# Fitting a nanobody to the toxin Y4kP

The surface this nanobody covers on Y4kP, a bacterial toxin, is made of helices and a neighbouring strand. The helices offer a hydrophobic patch bordered by polar and charged side chains, while the strand exposes backbone groups that can form hydrogen bonds.

Target sequence: MRVKWLRQALLDLDEIATYINADSPAIAAKVVVNIITAVSLLREQQGIGRAGRVPGTKELLVTGLPYIVPYRVKDETVQILRVYHTSRKWPNRL

Starting nanobody: QLQLVESGGGLVQPGGSLRLSCEASGFTISGNPAYWYRQAPGKQRELVAFISRRGITIYADSVKGRFTISRDNAKNTVYLQMNSLRPEDTAIYYCVTYADDGDVIDTYWGKGTPVTVSS

Computed backbone of the complex, before any changes:
Amino acid sequence: MRVKWLRQALLDLDEIATYINADSPAIAAKVVVNIITAVSLLREQQGIGRAGRVPGTKELLVTGLPYIVPYRVKDETVQILRVYHTSRKWPNRL
Amino acid sequence: QLQLVESGGGLVQPGGSLRLSCEASGFTISGNPAYWYRQAPGKQRELVAFISRRGITIYADSVKGRFTISRDNAKNTVYLQMNSLRPEDTAIYYCVTYADDGDVIDTYWGKGTPVTVSS
């Protein structure tokens, strides 16, 4: 199944990379690589996320990191909706 | 109509350098992140370098200090400068970028450009 990103999800990833890189480029690299790798698993295993806070969505937990990737399956496509740090407030709609 | 064309791969000796290019046609790469993956035979695809929308560059540990990702918006092209090449860098290198076609952004992959580092 194809994986596509909403614009806001790409902006979230950019913000995460920018924020961490200011203090620790090595940690930023690890975080970005792990998020992208975890998302790539959804190409073949779209059911690995837990039920999401927003109806009709699931949430992928990025193993070993405090990041959640909300996604949905629409039109035979996995759509990556956001990339959130677990300590941040999550909106009720996406 | 939309395409992503990689070039610059080839055979090189250890310690050599290559510059990969990835030119987009039919869409604009500015304002979007881009990255390079590589895949060696029998191995999983590995992220090599990432450039964010704001120009922050991020590298895998295995290539840090040797590879440089860059973007030339005027030429609509993403580059990977690869220095101090090693045999373990042998792989097919793929450029990946995004095209804005509405609310859902498509990911575009190049066909891959092979790099062989060998005596």

All structures and binding outcomes here are computed predictions, not laboratory measurements. Residues are numbered sequentially along each chain, not by an antibody scheme, and the nanobody's three variable loops are called CDR1, CDR2 and CDR3. Each trial makes substitutions in the parent, the best nanobody so far, and is compared with it.

## 1. I56->V

Problem: What does shortening a CDR2 side chain with I56->V do?

Solution: Predicted affinity is about the same, and the parent stays. Isoleucine rests against target T18 and N21, whereas valine reaches only N21, so the T18 contact seems to matter little.

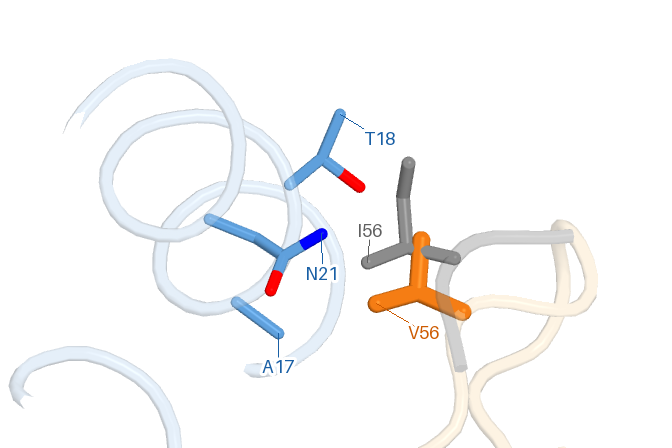
I56->V near target A17, T18 and N21, with the old side chain gray, the new one orange and target residues blue. Each close-up shows one of several predicted models, with close polar atoms joined by dashes; some don't hold up in repeat predictions, and the text doesn't count them.

## 2. R54->N/D100->W

Problem: How does R54->N/D100->W, which removes a charge each from CDR2 and CDR3, fare?

Solution: It underperforms in silico and is dropped. In the parent, R54 forms a salt bridge with target D14, and D100 forms one with target R7. The variant cannot be placed reliably, and either substitution could be responsible.

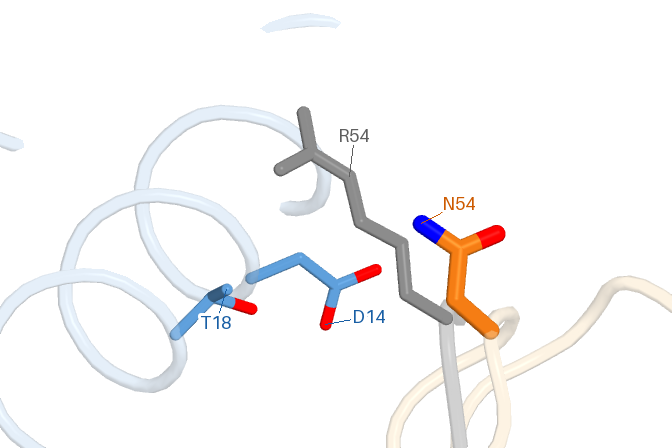
R54->N beside target D14 and T18.

## 3. I56->M/D103->K

Problem: What follows from I56->M/D103->K, a flexible side chain in CDR2 and a charge reversal in CDR3?

Solution: The variant ranks level with the parent, which stays. M56 adds target A17 to its contacts and K103 makes a backbone hydrogen bond with target R7, but the binder's R54 loses its backbone hydrogen bond to target D14. These changes may offset each other.

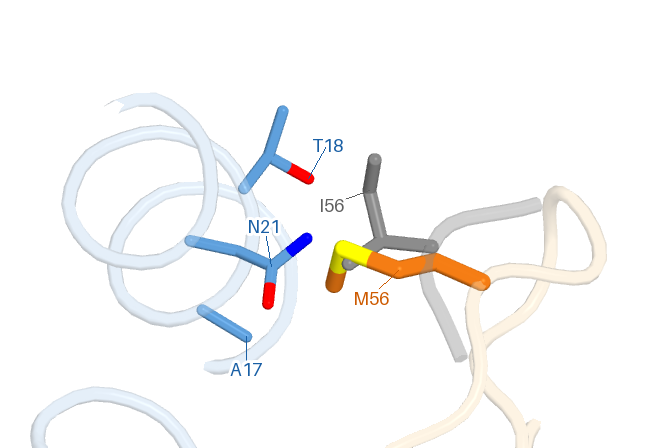
I56->M with target A17, T18 and N21.

## 4. Y98->R

Problem: What happens when Y98->R puts a positive charge in CDR3?

Solution: It is expected to reduce affinity and is set aside. Tyrosine lies against target W5 and L10. The arginine variant has no dependable modelled position, plausibly because a charge suits these hydrophobic neighbours poorly.

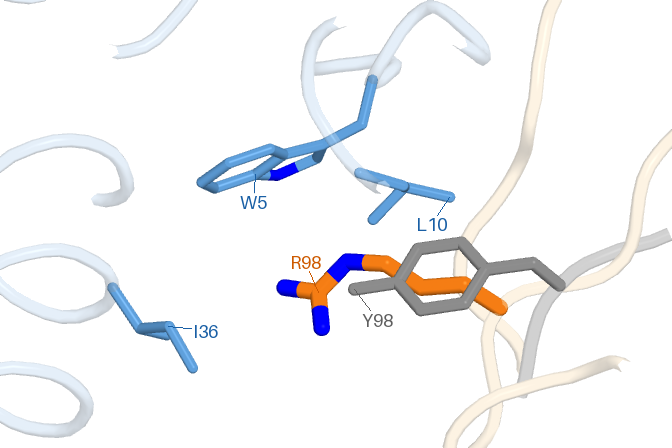
Y98->R among target W5, L10 and I36.

## 5. R54->N/Y59->N

Problem: How do two asparagines in CDR2, R54->N/Y59->N, affect the design?

Solution: Computed affinity hardly moves, so the parent remains. Binder position 54 trades its contacts with target D14 for a hydrogen bond to target T18, position 59 stays peripheral, and D103 gains a backbone hydrogen bond with target R7. Tolerance of R54->N here makes D100->W the likelier cause in trial 2.

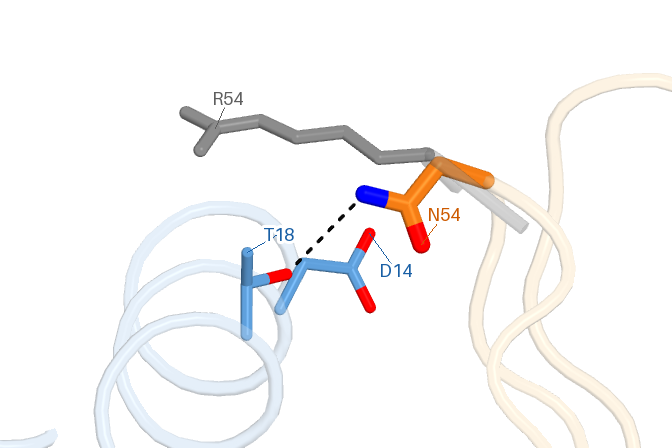
R54->N shown with target D14 and T18.

## 6. F50->P/D100->N

Problem: What is the effect of F50->P/D100->N, in CDR2 and CDR3?

Solution: The pair underperforms in silico and is not kept. The parent's F50 covers target L13, V32 and I36, and its D100 pairs with target R7. Proline offers less hydrophobic surface and asparagine has no charge, but the modelled complex is too uncertain to show which matters.

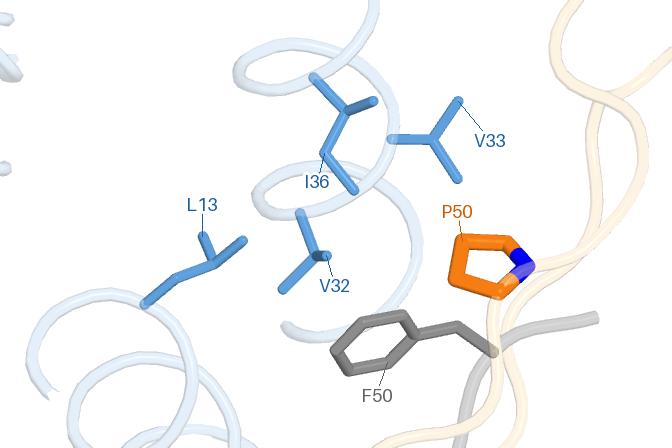
F50->P facing target L13, V32, V33 and I36.

## 7. F50->H/D100->N

Problem: And with histidine instead, in F50->H/D100->N?

Solution: This too is expected to reduce affinity, and the parent stands. Histidine is a more polar ring than phenylalanine, which may suit the target's hydrophobic patch less well. No reliable arrangement emerges, however, and the shared D100->N could explain both this trial and the previous one.

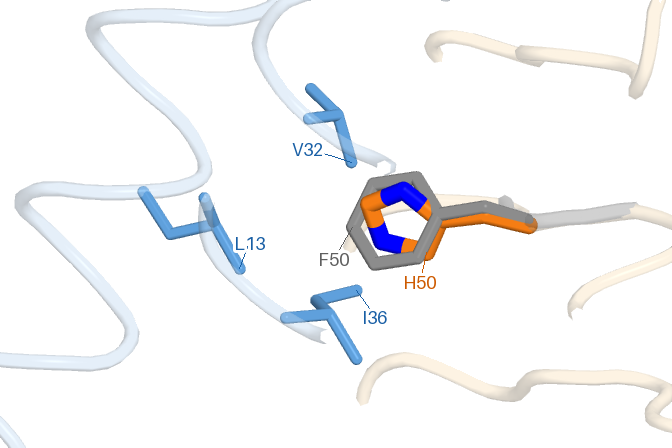
F50->H laid onto the parent's pose, near target L13, V32 and I36.

## 8. R53->Y

Problem: What does exchanging a charge for a ring with R53->Y do in CDR2?

Solution: Predicted affinity is essentially unchanged, and arginine stays. Tyrosine gives up the salt bridge to target D14 but keeps the backbone hydrogen bond to it and the packing against target L11 and D14. The binder's S52 also settles against D14. This one salt bridge appears dispensable.

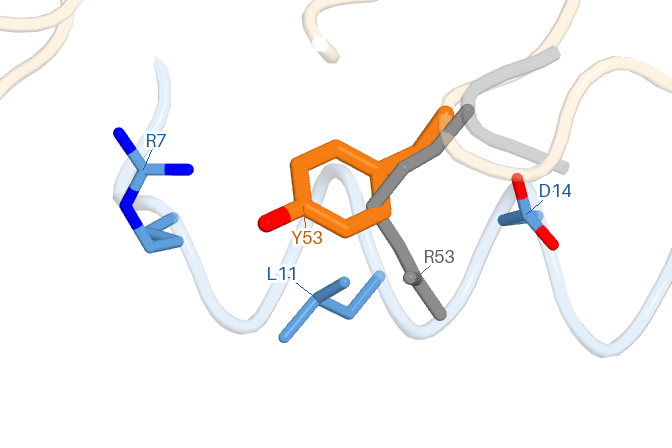
R53->Y beside target R7, L11 and D14.

## 9. N32->F/D106->G

Problem: How does N32->F/D106->G, adding a ring to CDR1 and removing a side chain from CDR3, compare?

Solution: It outperforms the parent in silico and replaces it. F32 grazes target R7 and L10, where asparagine made no steady contact. G106 gives up the salt bridge with target K4, but the binder's D101 takes it over.

Elsewhere, I58 gains packing on target A17 and I105 on target W5, while R54 loses its backbone hydrogen bond to target D14 and I56 leaves target T18. Glycine may let CDR3 settle differently, though neither substitution can be credited alone.

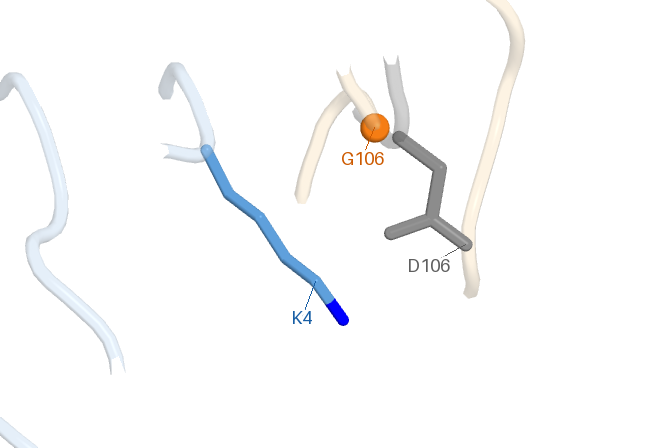
D106->G next to target K4.

## 10. F50->M/R54->Y

Problem: What comes of changing two CDR2 positions with F50->M/R54->Y?

Solution: The pair is expected to reduce affinity sharply and is discarded. The parent's F50 sits on the hydrophobic patch, and its R54 forms salt bridges with target D14 and E15. Losing the flat ring, the charge or both may be why the variant has no trustworthy placement.

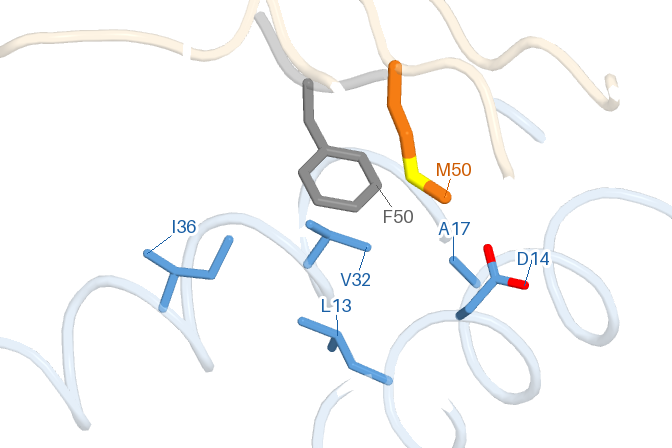
F50->M with target L13, D14, A17, V32 and I36.

## 11. T107->Y

Problem: How does CDR3 respond to the larger side chain of T107->Y?

Solution: The variant underperforms by a wide margin in silico, so threonine stays. T107 hydrogen-bonds to the backbone of target V3. Tyrosine may be too bulky so close to the strand, although the predicted complex is too doubtful to confirm a clash.

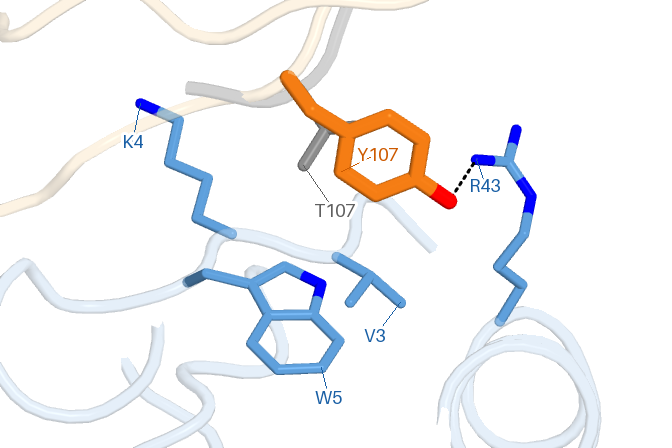
T107->Y near target V3, K4, W5 and R43.

## 12. Y98->I/D101->Y

Problem: What does the CDR3 pair Y98->I/D101->Y do?

Solution: It is expected to reduce affinity greatly and is dropped. In the parent, Y98 contacts target W5 and L10, while D101 supplies the salt bridge to target K4. The model cannot settle on a placement for the variant. The missing charge or isoleucine's branching near the backbone could each contribute.

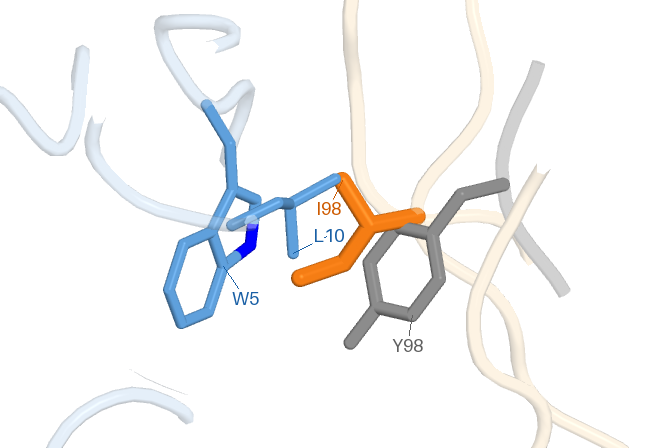
Y98->I laid onto the parent's pose, beside target W5 and L10.

## 13. S52->K

Problem: What happens with S52->K, a long, charged side chain in CDR2?

Solution: It underperforms heavily in silico, and serine is retained. S52 hydrogen-bonds to target D14. Lysine could in principle pair with that acid, yet no convincing complex is predicted, perhaps because only a short side chain fits here.

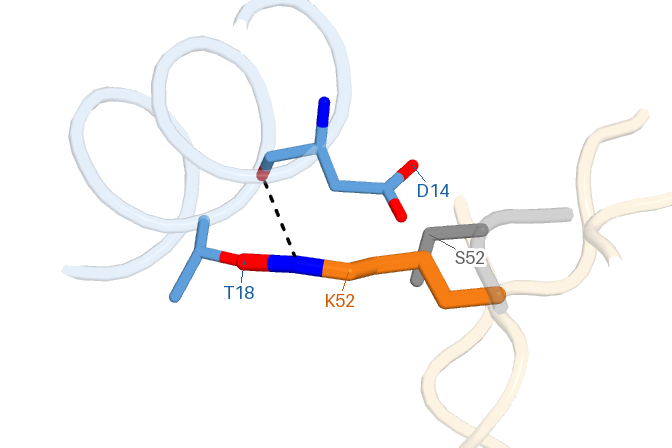
S52->K with target D14 and T18.

## 14. V104->L

Problem: What does one extra carbon in CDR3, from V104->L, do?

Solution: It is expected to enhance affinity, and the variant becomes the parent. Valine touches only target K4, while leucine also reaches target L6 and Q79. The binder's I56 regains target T18 as well. Leucine's longer reach probably buries more surface.

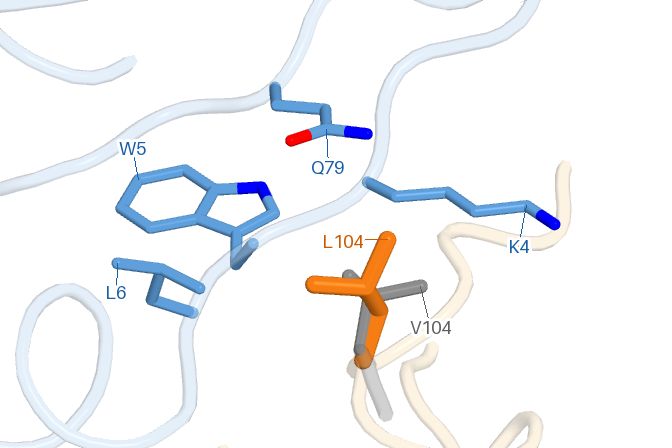
V104->L among target K4, W5, L6 and Q79.

## 15. F50->V/I56->S

Problem: How do two smaller CDR2 side chains, F50->V/I56->S, perform?

Solution: They underperform severely in silico and are not carried forward. V50 only brushes target I36, where phenylalanine covered L13, V32 and I36, and S56 keeps no steady contact. The binder's R53 loses target L11 and its backbone hydrogen bond to target D14, and I58 loses target A28. Thinner packing across CDR2 is the likely cause.

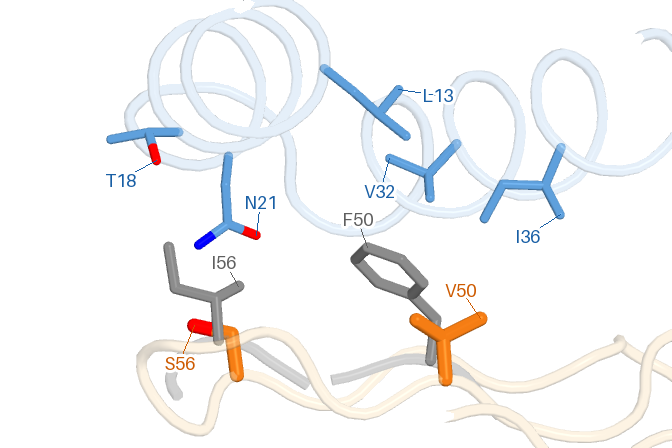
F50->V/I56->S with target L13, T18, N21, V32 and I36.

## 16. I56->Y

Problem: What does an aromatic ring from I56->Y do in CDR2?

Solution: The variant ties with the parent in silico, and the parent stays. Tyrosine keeps target T18 but loses N21. The binder's R45 gains a salt bridge with target E44 and T107 packs against target V3, while R53 loses its backbone hydrogen bond to target D14 and I58 leaves target A28. The trades seem to balance.

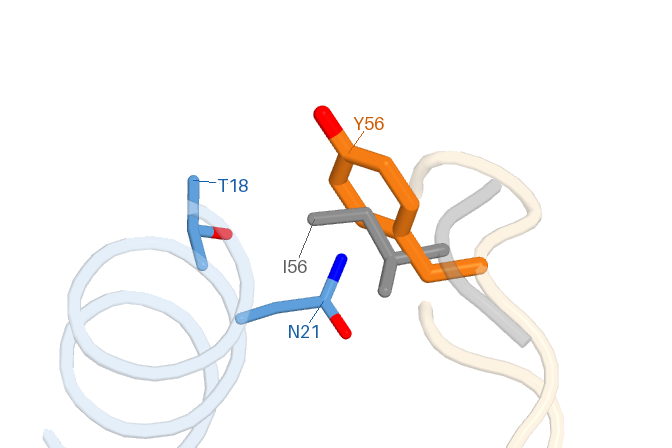
I56->Y beside target T18 and N21.

## 17. I56->V/Y98->L

Problem: How does I56->V/Y98->L, trimming both CDR2 and CDR3, fare?

Solution: It outperforms the parent in silico and is kept. V56 holds target N21 but not T18, and L98 holds target W5 but not L10. Elsewhere, R45 gains a salt bridge with target E44, and R54 and T107 gain packing on target D14 and V3, respectively. R53 loses target L11 and its backbone hydrogen bond to target D14.

These contacts do not clearly explain the gain. I56->V was neutral in trial 1, which hints at Y98->L, but that was on a different parent.

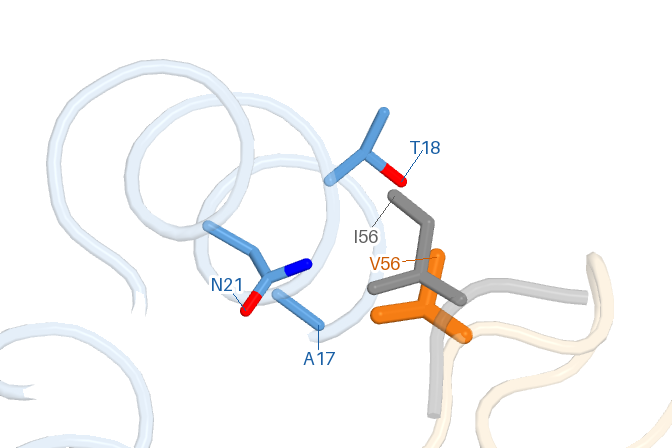
I56->V near target A17, T18 and N21.

## What Y4kP wants from a binder

The best design overall comes from trial 17 and carries N32->F/I56->V/Y98->L/V104->L/D106->G. It far outperforms the start in silico, and its interface is predicted with moderate confidence.

Final nanobody: QLQLVESGGGLVQPGGSLRLSCEASGFTISGFPAYWYRQAPGKQRELVAFISRRGVTIYADSVKGRFTISRDNAKNTVYLQMNSLRPEDTAIYYCVTLADDGDLIGTYWGKGTPVTVSS

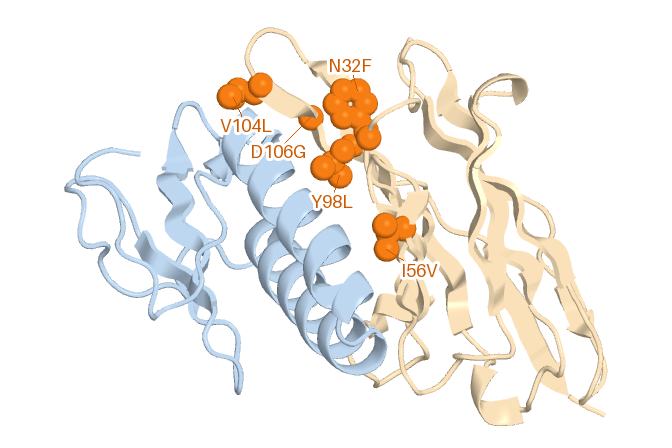
The whole final complex, with the target pale blue, the binder pale orange and side chains that differ from the start as orange spheres.

On the helices, the predictions favor hydrophobic cover: binder F50 over target L13, V32 and I36, flanked by L47 and I58, with F32 and P33 on target L10. Every variant lacking F50 ranks lower, though each carries a second substitution. Binder position 56 is more permissive, accepting valine, methionine or tyrosine.

Along the strand, they favor backbone hydrogen bonds from binder I105 and T107 to target W5 and V3, leucine at 104, and an uncharged side chain such as leucine or tyrosine at 98 against target W5.

Around the edges, they favor complementary charges, with binder D100 facing target R7 and an acid such as D101 facing target K4. Binder R53 and R54 both pair with target D14, although either charge alone seems expendable on the starting design.

The predictions argue against arginine at binder position 98, lysine at 52 and tyrosine at 107 and, less directly, against replacing F50 or removing the acids at 100 and 101.